# A minibinder for a bacterial type-4 uracil-DNA glycosylase

Target glycosylase: MMNEKELLEWYLAAGVDAICGDVPGCLQQKAPPRERPTAVGETASRPAITDLAQMSLKACKNAREVCEAAATLEELRAAVEAFDGCSLKLTSNKTVFGGGNPKAKIMIVGEAPGADEDRIGEPFVGRSGHLLDKMLTAVGLDRGKVYITNVLPWRPPGNRTPTSAEVAVCLPFLRRQIELMKPEIIMVLGGSAANSLLDNEEPISRLRGKWLEYKTLKGDTAALLASFHPAYLLRNPAQKSKVWADLLRLAKKLQNN

Starting binder: QTIPEGFLDLLKDDDGNFTPDTLRKMLKAMEEQLEEEEFDEELKEFMKMMMKMMRKMLEEQLS

The two are predicted to dock like this:
């Protein structure tokens, strides 16, 4: 039986929750977090559950408002960098908005920045990012031919799984990036990211390996392909063949245009 | 760099190496994948070609 330290290390290291079991991680917990036991008489420094829900709704409304005001990716980047409605920003060194080519046909979407991304301010620049570069190169792509971003623009402390509230506040930014960039193809990496973007609870093993469709509220569409996150592959190298097959599907899609 | 060469680079560790054990595990994973997933014929053929190459590499490393 795993002790608490081993379980925590596994949880912090896991970028893919859908492969590990029947219970998807953060997407099945749509209510505010309830893992923290609250004894009667907690101090006034801990807001009541109703107050947390109201703060989260206000933060989501504020996020949507700044997105509507941004007409370009550059304006959106500035708005996200200035946004104060997500507590992840308080423990982050830098906002990680996106990188690569904003005029590319392909958008790559991960889950969240890690330590190296937080320090540098660019997506996928740590070990997972180096593997992503190899994945892209394996099919004739590179960062100049894709735009790379995450569901979250700020690092969760200790690389923990983000809460549903944190995802909900940040998801409008990703949706606006998609509206402004208008990618033809989205490759989403990891079960949590795929579930967030597709608004479903399907495990990554059922989502990957086939073409899906993403529609914006404005009627734009993109072909979407889900696959494993590179961080998962670092710990589970045998699964690289599945990601490689997904990358070949991506490459074939580009050739047919 | 050809697509087969790109895949082999994916299999290498941080030092640029791979072992017979790595090749064996990947071959087993690819065999299972061909039975579990749907592939179009072009992709299926490509997967089988890669497995044949990897089996040959495994034989050469064990000789």
């Amino acid at each position: 039986m795993m002790n608490e330290k081993e379980l925590l290390e596994w949880y912090l290291a896991a970028g893919v929750d859908a492969i590990c079991g029947d219970v998807p991680g953060c997407l099945q917990q749509k209510a505010p977090p309830r893992e923290r036991p609250t004894a009667v008489g907690e101090t006034a420094s801990r807001p009541a559950i109703t107050d947390l829900a109201q703060m989260s709704l206000k933060a989501c409304k504020n996020a949507r408002e700044v997105c509507e005001a941004a007409a370009t990716l550059e304006e959106l980047r500035a708005a996200v960098e200035a946004f104060d409605g997500c507590s992840l920003k308080l423990t982050s060194n830098k906002t990680v908005f996106g990188g690569g080519n904003p005029k590319a046909k392909i958008m790559i979407v991960g889950e969240a920045p890690g330590a190296d991304e937080d320090r540098i301010g660019e997506p996928f620049v740590g070990r997972s990012g180096h593997l992503l570069d190899k994945m892209l190169t394996a099919v004739g792509l590179d960062r100049g031919k894709v735009y790379i971003t995450n569901v979250l623009p700020w690092r969760p402390p200790g690389n923990r799984t983000p809460t549903s509230a944190e995802v909900a506040v940040c998801l409008p930014f990703l949706r606006r990036q998609i509206e402004l960039m208008k990618p033809e193809i989205i490759m989403v990496l990891g079960g949590s990211a795929a579930n967030s973007l597709l608004d479903n609870e399907e495990p990554i093993s059922r989502l990957r390996g086939k073409w899906l469709e993403y529609k914006t509220l404005k009627g734009d569409t993109a072909a979407l392909l889900a696959s494993f996150h590179p961080a998962y592959l670092l710990r589970n190298p045998a699964q690289k063949s599945k990601v490689w097959a997904d990358l070949l599907r991506l490459a074939k899609k580009l050739q047919n245009n | 760099q050809t697509i087969p060469e790109g895949f082999l680079d994916l299999l290498k560790d941080d030092d640029g190496n791979f072992t017979p054990d790595t090749l064996r595990k990947m071959l087993k994973a690819m065999e299972e994948q061909l039975e579990e997933e749907e592939f179009d014929e072009e992709l299926k053929e490509f997967m089988k070609m890669m497995m044949k190459m990897m089996r040959k590499m495994l034989e050469e490393q064990l000789s």

The site was a mostly helical surface where the target's hydrophobic Trp244 and Leu248 lay among basic residues, including Arg208, Lys242, Arg249 and Lys252. The binder had three helices and 63 residues, so all higher residue numbers belong to the target.

Every structure and binding outcome here came from computation rather than experiment. Each round mutated the parent sequence, the best design up to that point.

## Around the target's Trp244

Round 1 put asparagine in place of Ile3, glutamate in place of Phe7, valine in place of Lys25 and histidine in place of Phe46. Lys25 grazed Ala238; the others lay against Trp244. The variant was predicted to bind far worse, with no reliable placement on the target. Making three hydrophobic side chains polar probably spoiled the packing around the tryptophan.

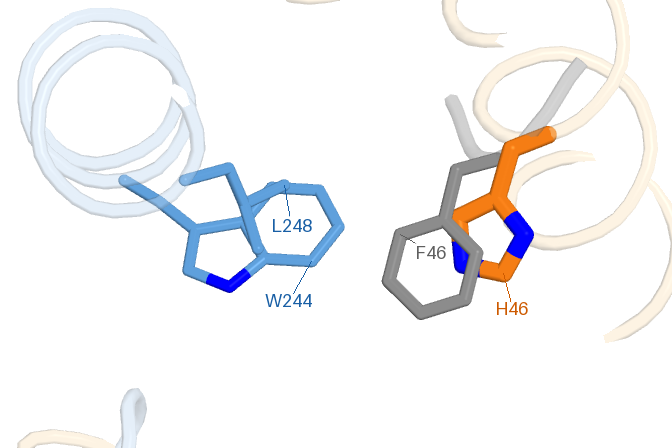
Histidine (orange) in place of Phe46 (gray), overlaid on the parent pose, with target Trp244 and Leu248 (blue). Only one of the repeated predictions is pictured each time, with dashes for its possible hydrogen bonds; the text counts only contacts that most of the models share.

Round 2 tried serine in place of Pro4, methionine in place of Leu10, asparagine in place of Met26 and isoleucine in place of Phe46. Pro4 had no lasting contact, Leu10 touched Lys134, Met135, Ala138 and Trp244, Met26 met Ala238 and Ser241, and Phe46 covered Trp244 and Leu248. The set was expected to help and became the parent sequence.

Asn26 added hydrogen bonds to the backbone of Pro237 and Ser241, while Met10 and Ile46 preserved most of the packing. A short amide suits exposed backbone and may explain the gain, although no mutation was tested alone.

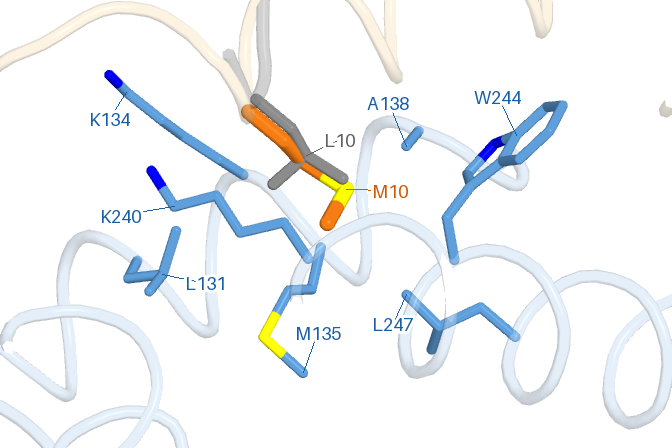
Methionine in place of Leu10, with target Lys134, Met135, Lys240 and Trp244.

Round 3 introduced serine in place of Gly6, asparagine in place of Asp9 and isoleucine in place of Lys25. The originals lay by Ala138, Lys134 and Ala238, respectively. Predicted binding was far worse. The binder shifted, Ser6 pressed on Ala138, and Ile3 lost Leu248. Adding a side chain at position 6 may have displaced the first helix.

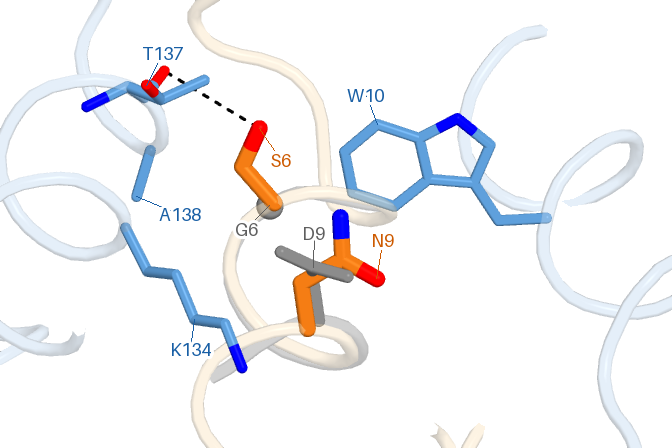
Serine in place of Gly6 and asparagine in place of Asp9, with the parent overlaid on the new pose near target Lys134 and Ala138.

## The second helix and its neighbors

Round 4 put lysine in place of Asn17, glutamate in place of Gln33 and tyrosine in place of Glu37. Asn17 had no regular partner, Gln33 hydrogen-bonded to Ser241 and touched Lys242, and Glu37 formed salt bridges with Arg208 and Arg249. Predicted to bind better, this became the parent sequence.

Glu33 took over both arginines, despite the like charge of nearby Asp246. Tyr37 hydrogen-bonded to the Arg208 backbone and rested on Gly209, and Asn26 gained hydrogen bonds. Moving the acid onto a helix plausibly preserved charge pairing while freeing the loop for new contacts.

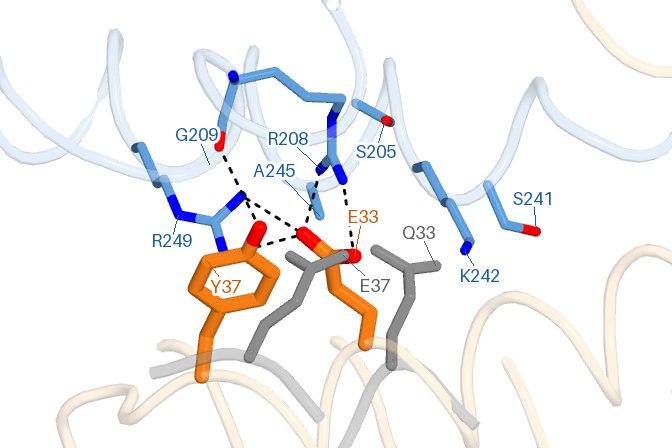
Glutamate in place of Gln33 and tyrosine in place of Glu37, with target Arg208, Gly209 and Arg249.

Round 5 tested histidine in place of Asp9, isoleucine in place of Thr22 and glycine in place of Ala29. Asp9 brushed Lys134, Thr22 lacked a consistent contact, and Ala29 touched Lys242. Predicted binding was essentially unchanged, so the parent sequence stayed. Ile22 reached Pro237, perhaps offsetting the weaker packing of Gly29.

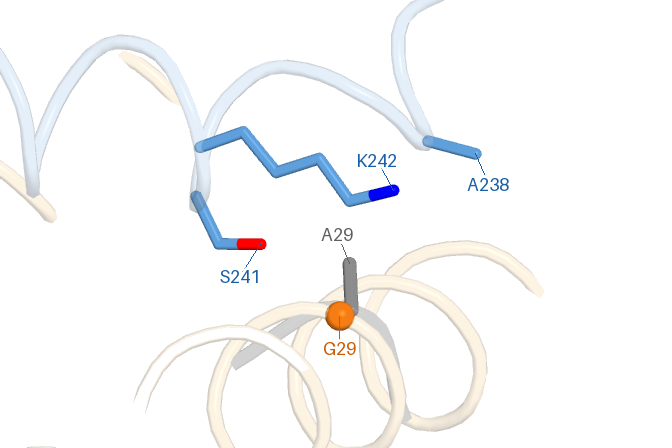
Glycine in place of Ala29, with target Ser241 and Lys242.

Round 6 combined lysine in place of Ile3, leucine in place of Phe7, glutamine in place of Lys25 and glycine in place of Met50. Lys25 had touched Ala238, and the rest Trp244. The mutations were expected to hurt badly. No dependable complex emerged, possibly because the tryptophan lost much of its nonpolar cover.

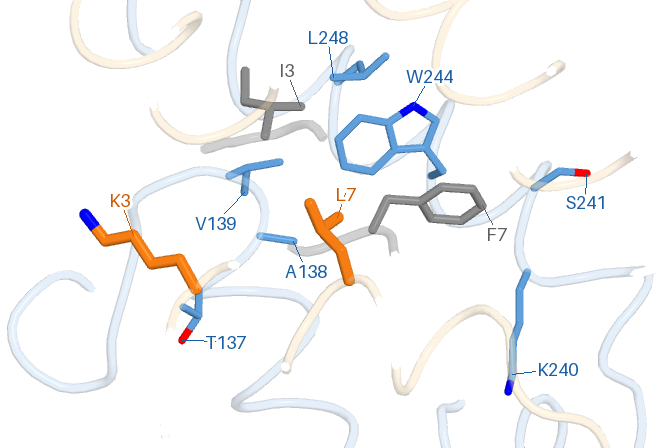
Leucine in place of Phe7 and lysine in place of Ile3, with target Trp244 and Leu248.

Round 7 used threonine in place of Asn26, aspartate in place of Phe39, glutamate in place of Asp40 and leucine in place of Met50. Asn26 had bonded to Pro237, Lys240 and Ser241, Phe39 had covered Ala245 and Arg249, Asp40 had paired with Lys252, and Met50 had touched Trp244. This design was predicted to bind much worse. In a shifted pose, Glu40 paired with Arg249 and Leu50 kept Trp244, but the hydrogen bonds at 26 and packing at 39 vanished, both probably costly.

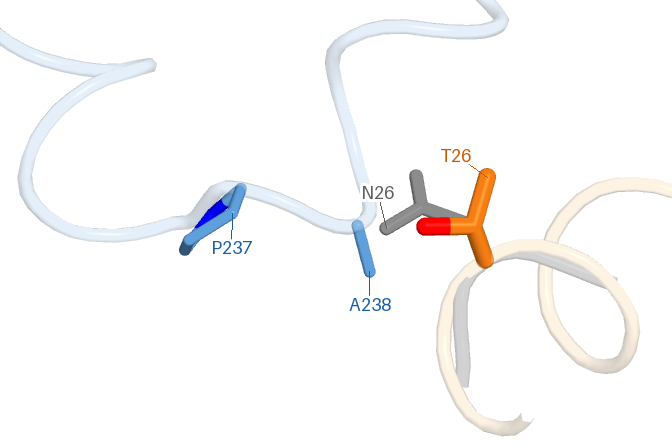
Threonine in place of Asn26, with the parent overlaid on the new pose near target Pro237 and Ala238.

Round 8 brought tyrosine in place of Leu11, glycine in place of Glu32 and asparagine in place of Glu33. Leu11 had touched Lys240, Glu32 had paired with Lys242, and Glu33 with Arg208 and Arg249. Far worse binding was predicted, and the pose was uncertain. Removing two acids facing a basic surface was a plausible cause.

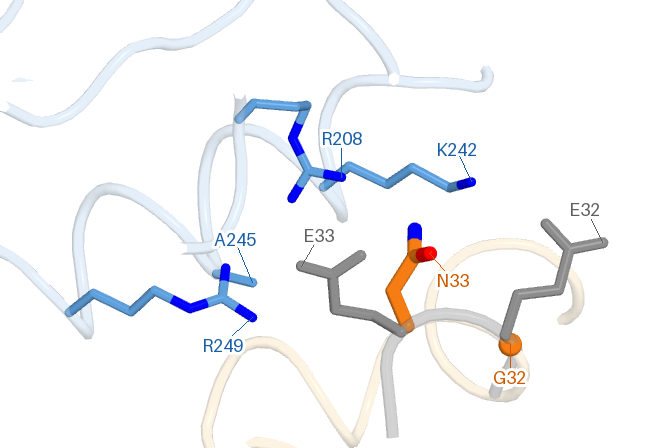
Asparagine in place of Glu33 and glycine in place of Glu32, overlaid on the parent pose near target Arg208, Lys242 and Arg249.

## The hydrophobic patch and its basic rim

Round 9 put tyrosine in place of both Ile3 and Phe7, glutamine in place of Glu33 and isoleucine in place of Leu43. The first two had touched Trp244, Glu33 the arginines, and Leu43 Leu248 and Lys252. These changes were expected to hurt greatly. Tyr3 gained contacts and Tyr7 kept its predecessor's, but Gln33 turned to Ser241. Losing the salt bridges at 33 and 32 may have outweighed the added packing.

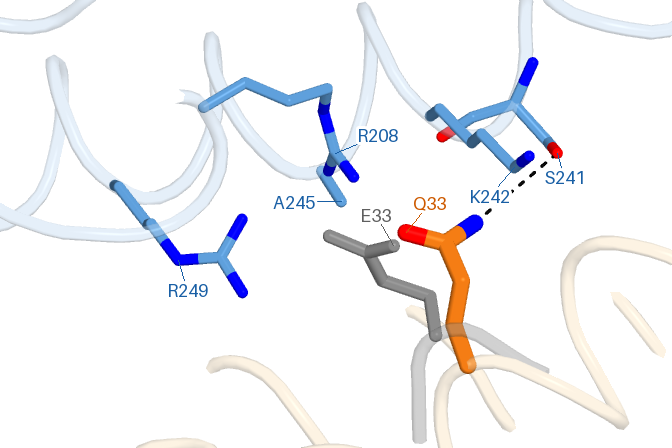
Glutamine in place of Glu33, with target Arg208, Ser241 and Arg249.

Round 10 tried tyrosine in place of Ile3, leucine in place of Phe7 and valine in place of Leu11. Together the originals had covered Lys240, Ser241 and Trp244. The variant was predicted to bind far worse and could not be placed reliably. All three replacements offer nonpolar surface, suggesting that shape mattered too.

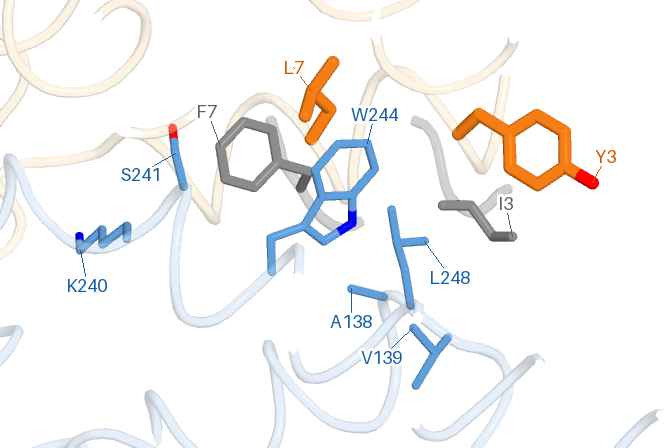
Tyrosine in place of Ile3 and leucine in place of Phe7, overlaid on the parent pose near target Lys240 and Trp244.

Round 11 tested glutamine in place of Asp9, aspartate in place of Ala29 and serine in place of Asp40, previously beside Lys134, Lys242 and Lys252, respectively. Predicted binding was much worse, without a trustworthy pose. Crowding at 29 or losing the Asp40 salt bridge could have contributed.

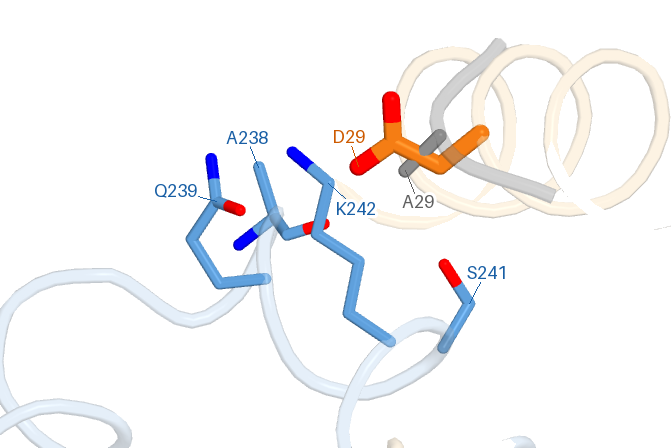
Aspartate in place of Ala29, with target Ala238, Ser241 and Lys242.

Round 12 introduced tyrosine in place of Phe7, leucine in place of both Met30 and Met47, and lysine in place of Glu33. Phe7 and Met30 had shared Ser241 and Trp244, Met47 had touched Leu248, and Glu33 the arginines. The set was expected to hurt severely. No convincing complex formed, perhaps partly because the arginines would repel lysine.

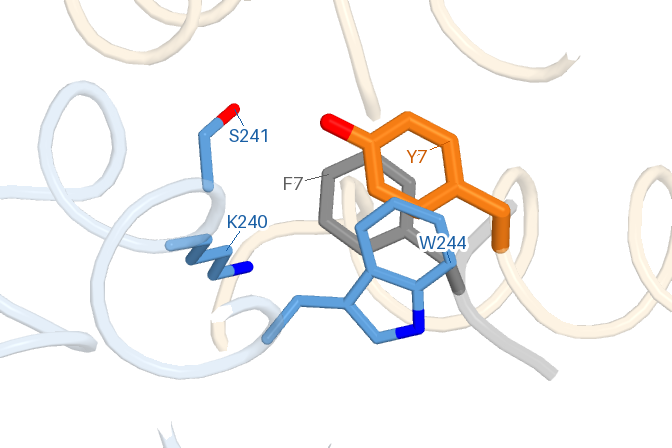
Tyrosine in place of Phe7, overlaid on the parent pose near target Lys240, Ser241 and Trp244.

Round 13 used isoleucine in place of Phe7, arginine in place of Lys25, aspartate in place of Glu33 and leucine in place of Ile46. Phe7 and Ile46 had met Trp244, Lys25 Ala238, and Glu33 the arginines. Binding was predicted to be far worse, with the pose unresolved. Charges were conserved, so altered reach and shape seemed likelier causes.

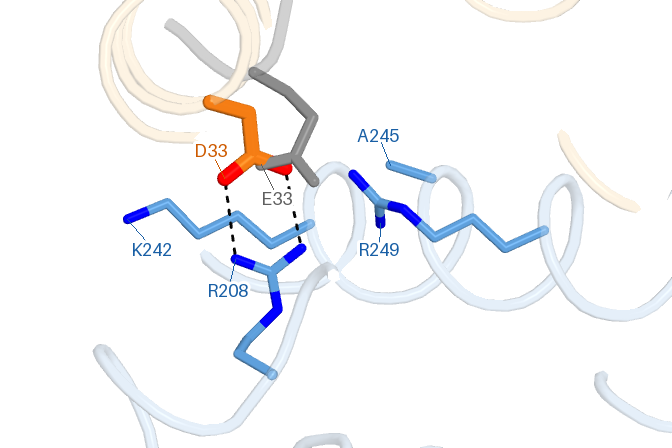
Aspartate in place of Glu33, with target Arg208 and Arg249.

## From the target's Pro237 to its arginines

Round 14 put glutamine in place of Asn26, Leu43 and Met47, and proline in place of Glu33. Asn26 had bonded to target backbone, Leu43 and Met47 had touched Leu248, and Glu33 the arginines. The mutations were expected to hurt sharply, and no clear pose remained. Proline may have disrupted the second helix while polar side chains weakened the third's packing.

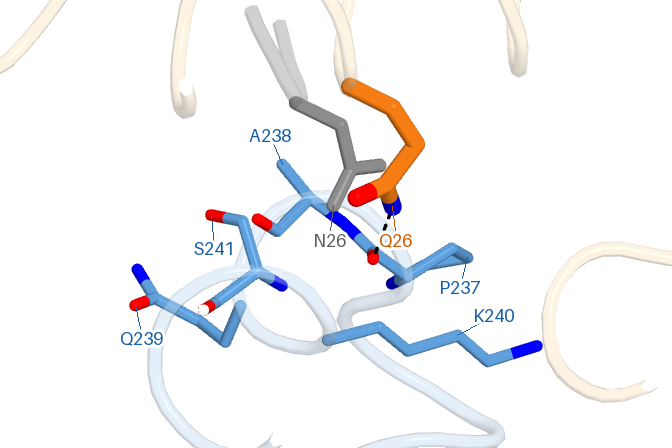
Glutamine in place of Asn26, with target Pro237 through Ser241.

Round 15 tried methionine in place of Lys25, tyrosine in place of Asn26 and threonine in place of Tyr37. Lys25 had touched Ala238, and the other two had bonded to target backbone. This variant was predicted to bind worse. Met25 and Tyr26 lay against Pro237 and Ala238, and Thr37 bonded to Arg249, which apparently did not repay the loss of most hydrogen bonds at 26.

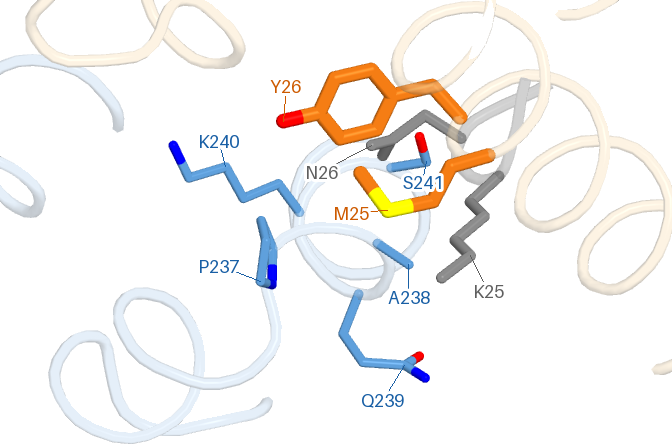
Tyrosine in place of Asn26 and methionine in place of Lys25, with target Pro237 through Ser241.

Round 16 combined methionine in place of both Gln1 and Glu42, glutamine in place of Glu33 and valine in place of Tyr37. Gln1 had skimmed Thr137, Glu42 had paired with Lys252, Glu33 with the arginines, and Tyr37 had met Arg208 and Gly209. Much worse binding was predicted, with no reliable placement. Neutralizing two acids probably contributed.

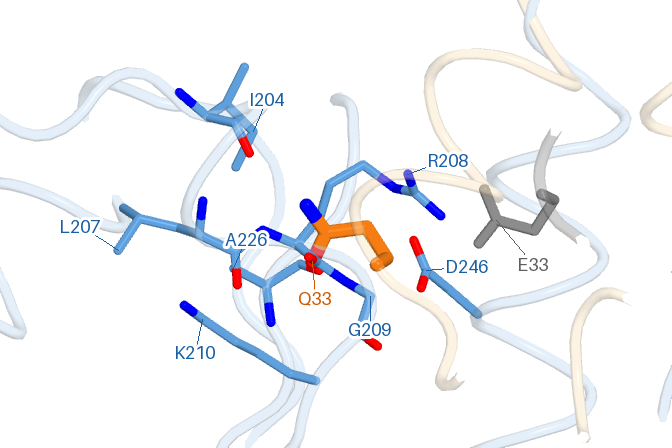
Glutamine in place of Glu33, overlaid on the parent pose near target Arg208 and Asp246.

Round 17 tested proline in place of Asp9, leucine in place of Asn26, methionine in place of Glu33 and asparagine in place of Asp40. Asp9 had grazed Lys134, Asn26 had bonded to backbone, and Glu33 and Asp40 had formed salt bridges. The set was expected to hurt heavily and left the pose uncertain. Lost polar partners and a proline within a helix were both plausible reasons.

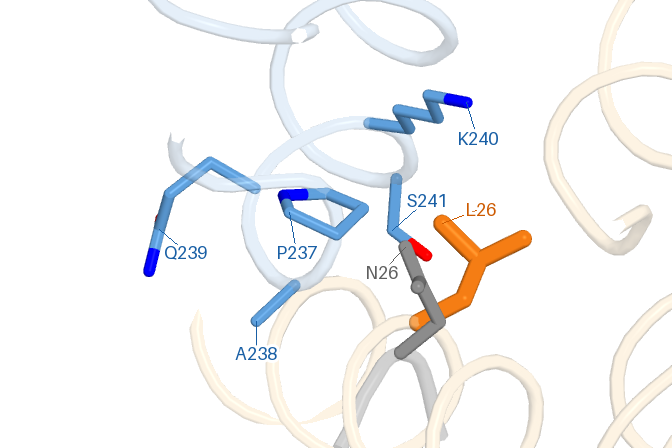
Leucine in place of Asn26, overlaid on the parent pose near target Pro237 through Ser241.

## The whole interface

The best design came from round 4 and retained the round 2 mutations. It was predicted to bind far better than the start, with a confidently modelled interface.

Final binder: QTISEGFLDMLKDDDGKFTPDTLRKNLKAMEEELEEYEFDEELKEIMKMMMKMMRKMLEEQLS

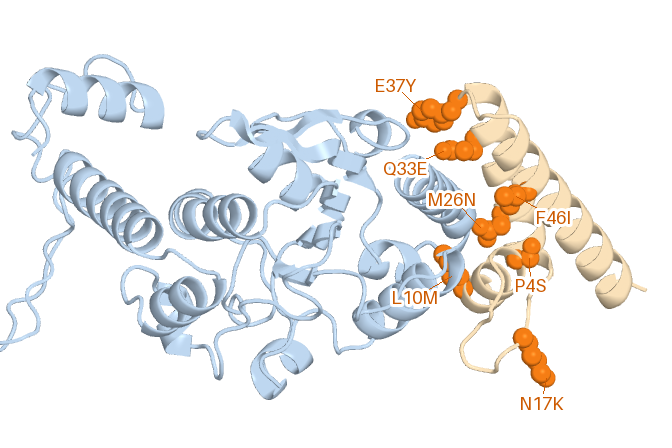
The final complex, with the target pale blue, the binder pale orange and side chains changed from the start as orange spheres.

The predictions favored well-fitted hydrophobic side chains around the target's Trp244 and Leu248, supplied by the binder's Ile3, Phe7, Met10, Met30, Leu43, Ile46, Met47 and Met50. They also favored a short amide at 26 for the backbone around Pro237 and Ser241, and glutamate at 33 for Arg208 and Arg249. Aromatic Tyr37 and Phe39 packed nearby, while acids at 14, 32, 40 and 42 met the target's Arg127, Lys242 and Lys252.

The predictions disfavored polar residues on the hydrophobic patch, fewer acids along the rim, and prolines at helical positions 9 and 33. Every variant replacing Phe7, Asn26 or Glu33 fared worse, even with similar side chains, although accompanying mutations left each position's share uncertain.